# Designing a minibinder for NADH-quinone oxidoreductase subunit F

The target is NADH-quinone oxidoreductase subunit F from Bacillota, possibly a single domain of it.

Target sequence: MIAIEVCVGSSCFLRGAEAVIRILQELVERHGVKAEVTLRGSFCMESCTQGVTIRIGPHLHRGVFPEQVPALFAREVLSELAGGGGEGGR

Starting binder: GPEEEKLRLIEELIRYAEFMIEMIKKQIEKYPEEYKEELEEMLKVAKELLKRLKELKKSGDAEEAIKQAKKFERKMKKKIERFFILN

Co-folded model of the target and the binder:
């Protein structure tokens, strides 16, 4: 289970958090990983001047723009899920 | 100008409140038996923000609109962190 948290504070919303969320929802659906990924809203109290703050598992990513989300998802989510798929003694 | 920019900001905050309402309603619909009372309280507070922002749009008071959005965030912080699921 991987937790993704997106800042849904008014400041991050004004910087594009809705678009980031919609892309993440589509990626989770498209890759069929709803059972492995929880997408949550949070209120980031840190001041950011650009982009959206996202946390994926233990890693915090600041300054994320919507167009960067697919690559970030592949690197932080899909790669991690694939690496953990060797269960069953193979 | 500055007046037009202030109105755009308030309209963006109205969309923010509408987004929060939409997400809370979807969570209530998806999980109708879990956390229902907490989610309905969150929905009530989000609807109050929307109403207030629409009033502030009439006067163009963007500074107060920002204050109301931040007040909403402080009220909702613990509930959002515990109950706000987006998928």
């Amino acid at each position: 289970m991987i937790a993704i948290e997106v800042c849904v504070g008014s400041s991050c919303f004004l910087r594009g958090a809705e678009a980031v969320i919609r892309i993440l929802q589509e990626l989770v659906e498209r890759h069929g990983v709803k059972a492995e990924v929880t997408l949550r809203g949070s209120f980031c109290m840190e001041s950011c001047t650009q982009g959206v703050t996202i946390r994926i598992g233990p890693h915090l990513h600041r300054g994320v723009f919507p167009e960067q989300v697919p690559a970030l998802f592949a690197r932080e989510v899909l790669s991690e899920l694939a690496g953990g798929g060797g269960e069953g003694g193979r | 100008g500055p007046e037009e920019e202030k109105l755009r900001l308030i309209e963006e905050l109205i969309r923010y409140a509408e987004f929060m309402i939409e997400m809370i309603k979807k969570q209530i619909e998806k999980y109708p038996e879990e956390y229902k009372e907490e989610l309905e309280e969150m929905l009530k507070v989000a609807k109050e923000l929307l109403k207030r922002l629409k009033e502030l749009k009439k006067s163009g008071d963007a500074e107060e609109a920002i204050k109301q959005a931040k007040k909403f965030e402080r009220k909702m912080k613990k509930k959002i962190e515990r109950f706000f699921i987006l998928n």

All structures and binding effects here are computed, and none has been tested by experiment.

## Helix 3 and the binder's tail

The first design edits the binder with E73Q, K77E and L86Y, and the modelled interface deteriorates. In the parent, E73 hydrogen-bonds to target S10, K77 grazes target F43 and M45, and L86 rests against target I21 and the L39–G41 strand. The edited binder has no reliable placement on the target, so the cause cannot be traced.

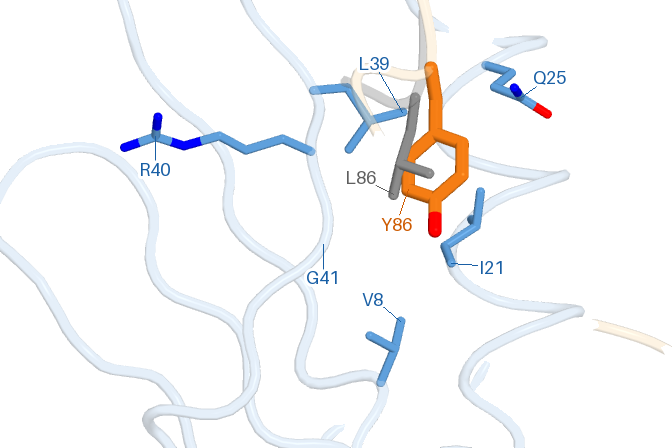
L86Y near target I21, Q25 and L39–G41, with the old side chain gray, the new one orange and target residues blue. In every panel, a dashed line is a polar contact in that particular model; the description keeps to bonds found in a majority of the models.

## The faces of helices 1 and 3

Together, E12R, Y16F and K36L are predicted to be tolerated, with no gain over the parent. R12 adds a hydrogen bond to the backbone of target L14. F16 still covers target S10 and F13 but lacks the hydroxyl that bonded to the backbone of target V8. Position 36 makes no lasting contact either way.

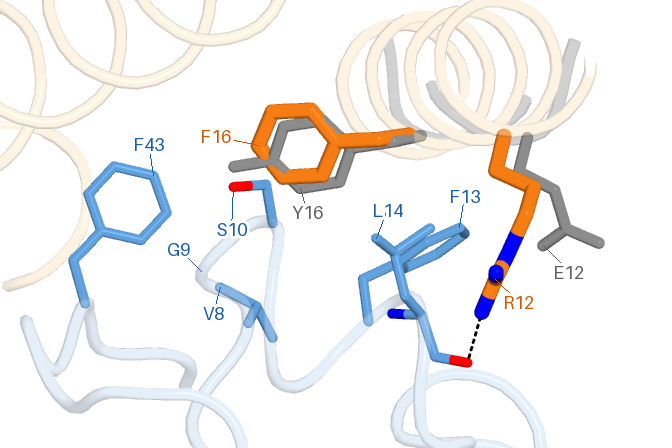
Y16F and E12R beside target V8–S10, F13 and L14.

With M20H, E73A and M76A, predicted affinity stays level. Alanine at 73 gives up the hydrogen bonds to target S10, and binder K70 loses its bond to target S11. However, H20, A76 and E81 all settle against target F43, which may compensate.

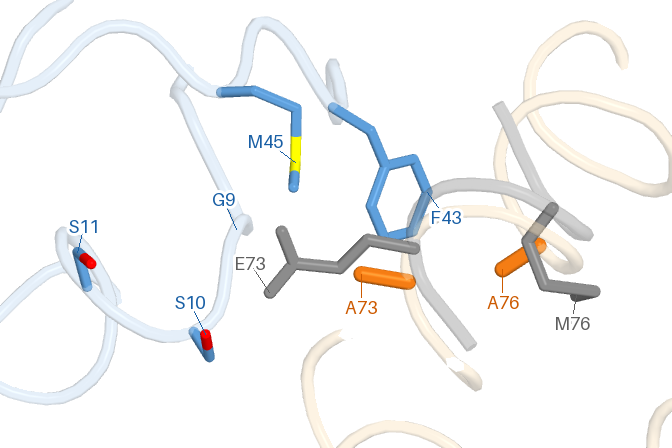
E73A and M76A near target G9–S11, F43 and M45.

E12G alone is favored by the calculation and becomes the new parent. Glutamate lay against target L14, whereas glycine only brushes target F13 and L14. Removing a charge from beside a hydrophobic side chain may help. That is tentative, since the contacts show no clear gain and binder Y16 loses its bond to target V8.

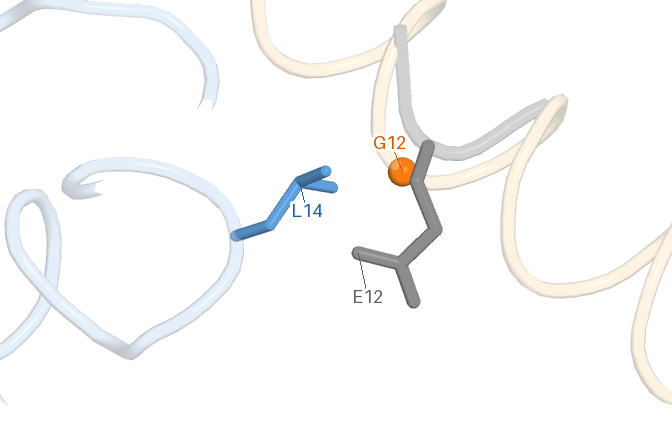
E12G next to target L14.

R82K leaves predicted affinity about the same. Arginine has no persistent target contact in this parent, and lysine keeps the charge while just skimming target R40.

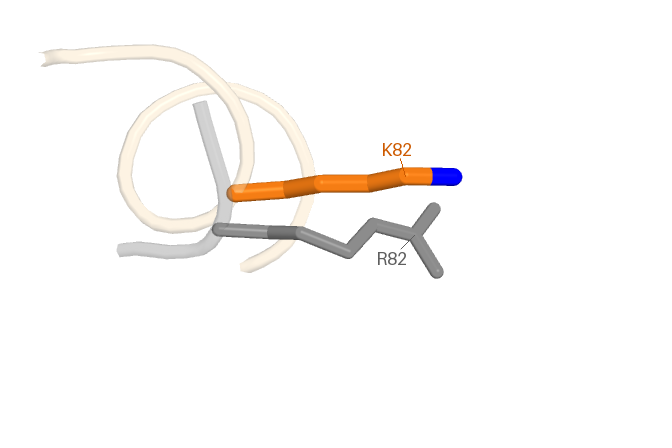
R82K, with no target residue close enough to draw.

Combining K77A, K78A and R82K also scores level with the parent. Alanine at 77 still packs against target F43, and positions 78 and 82 have no stable target partner. Binder E81 gains a hydrogen bond to the backbone of target F43, without net benefit.

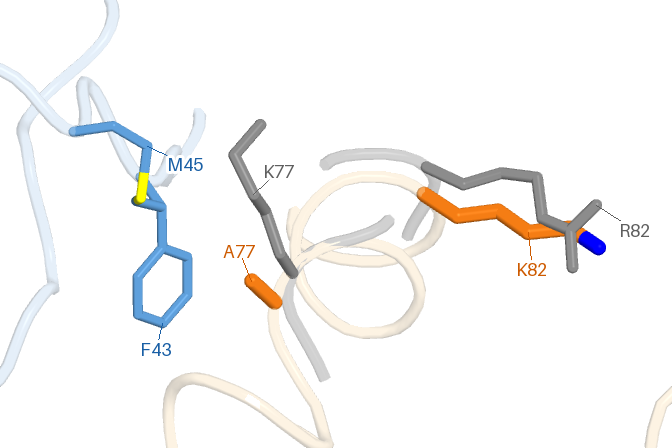
K77A and R82K, shown with target F43 and M45.

## Around the target's S10 loop

The set Y16G, A69E and K70F is predicted to be damaging. Glycine removes the ring that covered target S10 and F13, and phenylalanine cannot replace K70's hydrogen bond to target S11. E69 presses on target S10, while binder E73 loses a bond to it. The missing ring is a plausible cause, though the edits are not separated.

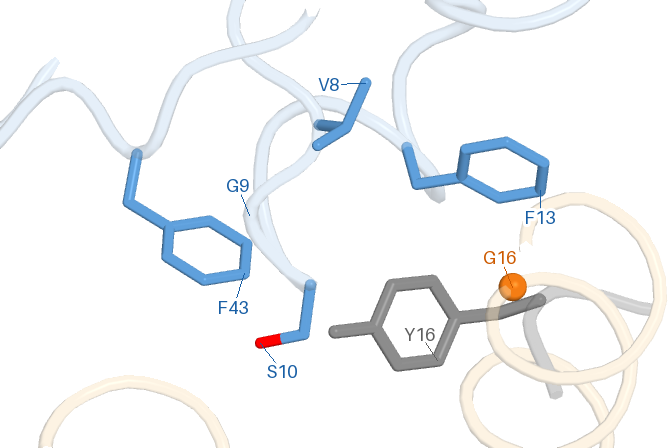
Y16G opposite target V8–S10, F13 and F43.

Predicted affinity decreases with the single edit E73L. Leucine still touches target S10 and F43, but cannot hydrogen-bond to the serine's side chain or backbone. The bond from binder K70 to target S11 disappears too. Glutamate thus seems better suited to this polar spot. The earlier alanine design lost the same bonds without penalty, perhaps because of its companion edits or because a small side chain fits more easily.

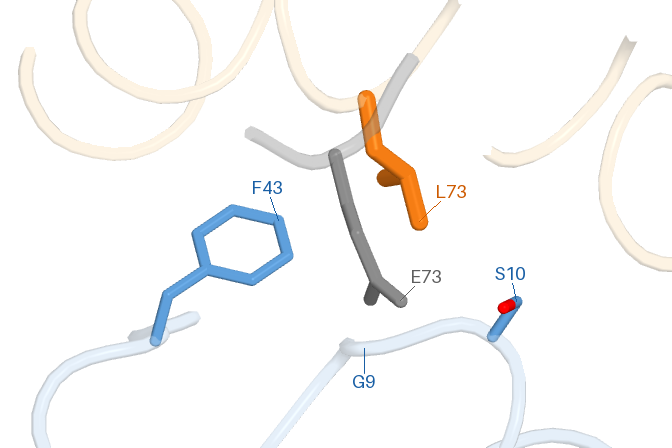
E73L beside target G9, S10 and F43.

A design with A69N, E73M and F84E scores below the parent. Methionine preserves the packing at 73 but not the hydrogen bonds, and a new bond from N69 to target S10 does not rescue the design. E84 lies against target R40 and loses the backbone bond to target G41, so the harm could come from either region.

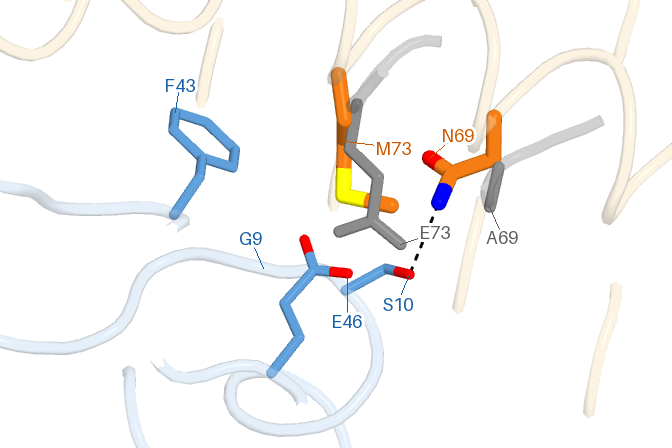
E73M and A69N near target G9, S10 and F43.

The calculation disfavors L9I, A69F and E73Q. Position 9 only grazes target L14 before and after. F69 now packs against target S10, while Q73 and binder Y16 both lose contact with it. Glutamine can form hydrogen bonds but makes none to the target here, possibly because the new ring crowds it out.

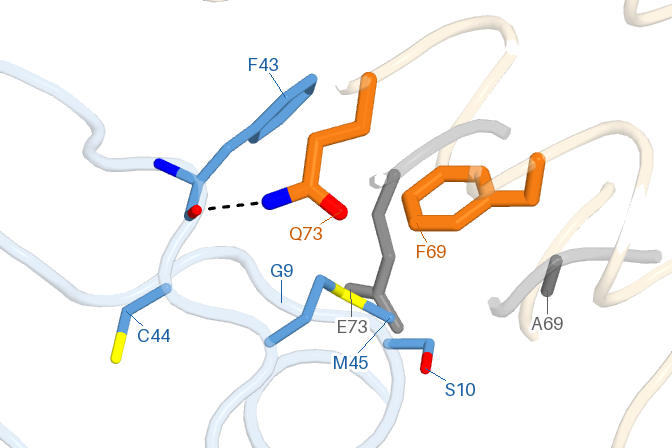
E73Q and A69F near target G9, S10 and F43–M45.

## Along the target's strand

Under F19Y, E81M and L86K, the modelled interface deteriorates. Y19 keeps target F13 but lets go of target E18 and I21, and M81 loses a backbone bond to target R40. K86 abandons all of leucine's contacts, including the backbone pairing with target L39, and binder F84 unpairs from target G41. A charged side chain probably suits the hydrophobic patch at target I21 and L39 poorly, though it is not tested alone.

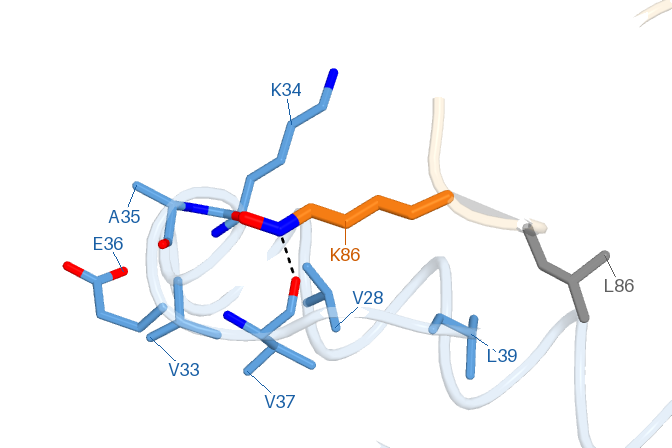
L86K, shown with target V28, V33–V37 and L39.

F84G is predicted to be tolerated, neither helping nor hurting. Glycine retains the backbone hydrogen bond to target G41, which suggests that the main chain matters more than the ring here.

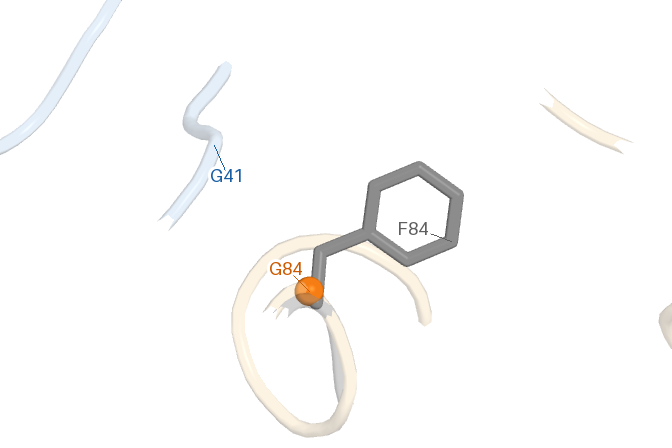
F84G opposite target G41.

## The helical contacts and their rim

Predicted affinity increases with E22R, Q68E and M76N, and all are carried forward. None of the old side chains had a lasting target contact. Binder R22 now forms a salt bridge with target E18, taking over from binder R15. N76 brushes target F43, E68 stays uninvolved, and the backbone of binder R82 bonds to target R40. Swapping a negative charge for a positive one near target E18 is an appealing explanation, but the credit belongs to the group.

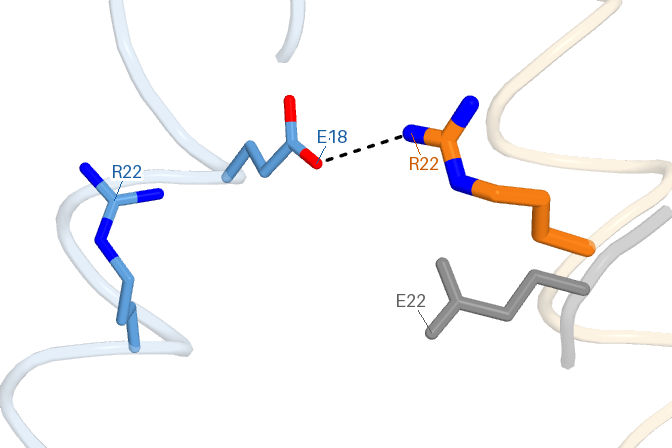
Binder E22R, shown with the target's E18 and its own R22.

Next, Y16F, I80V and E81R score above the parent and replace it. F16 keeps tyrosine's contacts with target G9, S10 and F13. V80 packs against target S42 as well as F43, and R81 preserves the backbone bond to target R40. Binder F72 and K77 gain contact with target F43 and M45, respectively. Closer packing around that loop may explain the gain, especially as Y16F was earlier part of a neutral design.

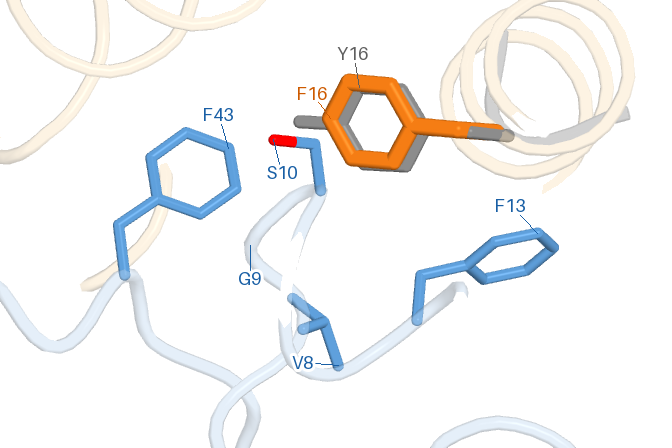
Y16F against target V8–S10, F13 and F43.

The combination F16Y, I24T and R82K is disfavored by the calculation. Tyrosine touches the same target residues as phenylalanine, and position 24 makes no stable target contact. K82 loses the backbone bond to target R40, and binder F72 leaves target F43. R82K was harmless in a parent without that bond, so its loss may matter, as might a more polar residue at 24 within the binder's fold.

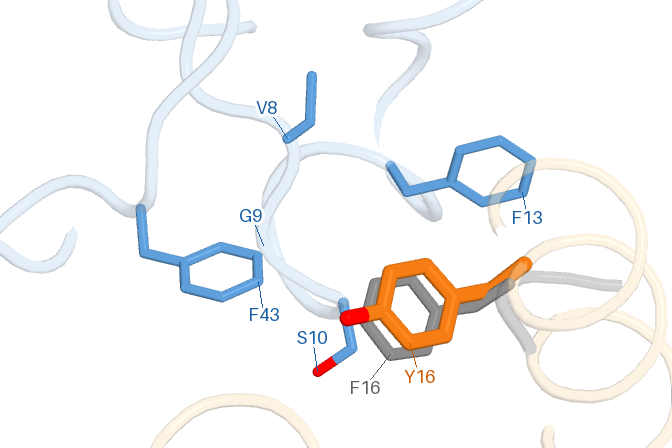
F16Y against target V8–S10, F13 and F43.

E48R makes no appreciable difference to predicted affinity. Neither side chain at this helix 2 position engages the target, which fits a charge reversal having so little effect.

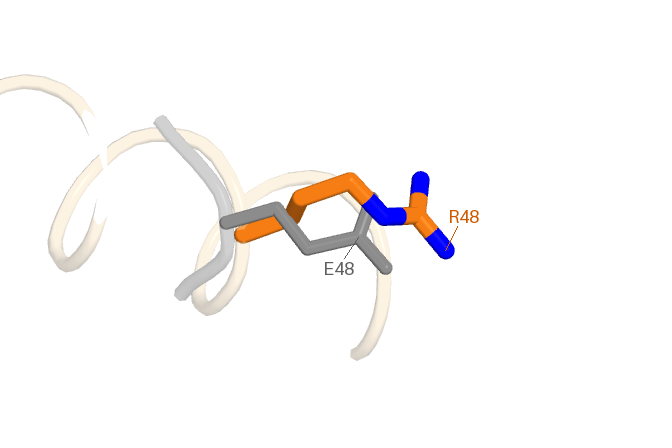
E48R, with no target residue near enough to draw.

## What this target wants

The best design carries E12G, Y16F, E22R, Q68E, M76N, I80V and E81R. It scores far above the starting binder, and its interface is predicted with confidence.

Final binder: GPEEEKLRLIEGLIRFAEFMIRMIKKQIEKYPEEYKEELEEMLKVAKELLKRLKELKKSGDAEEAIKEAKKFERKNKKKVRRFFILN

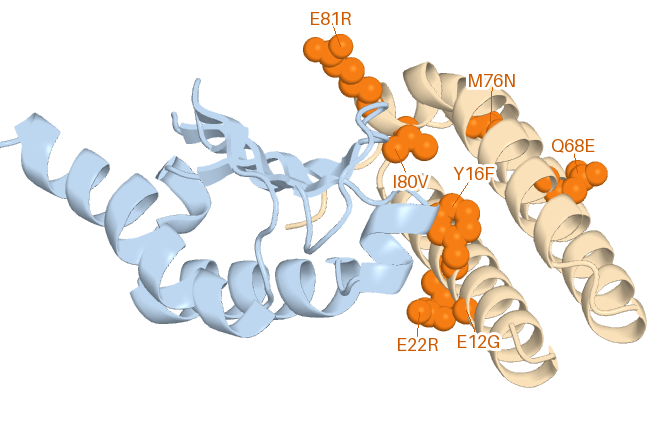
The final complex, with the target pale blue, the binder pale orange and side chains that differ from the start as orange spheres.

On binder helix 1, the predictions favor aromatic rings at 16 and 19 over target F13, with M20 against target V8 and F43. Position 16 appears not to need a hydroxyl. Glycine is preferred to glutamate at 12, and arginine at 22 complements target E18.

On helix 3, they favor E73 and K70 as hydrogen-bond partners for target S10 and S11, while F72, K77 and V80 pack around target F43. The backbone of positions 81, 82, 84 and 86 bonds to the target's L39–G41 strand, with N87 reaching the backbone of target V37 and L39. The ring at 84 looks dispensable, whereas the hydrophobic L86 looks worth keeping.

The predictions argue against leucine at 73. Less certainly, because they appear only in combinations, they also discourage glutamine or methionine there, glycine at 16, tyrosine or lysine at 86, and edits that unpair the binder's tail from the target's strand.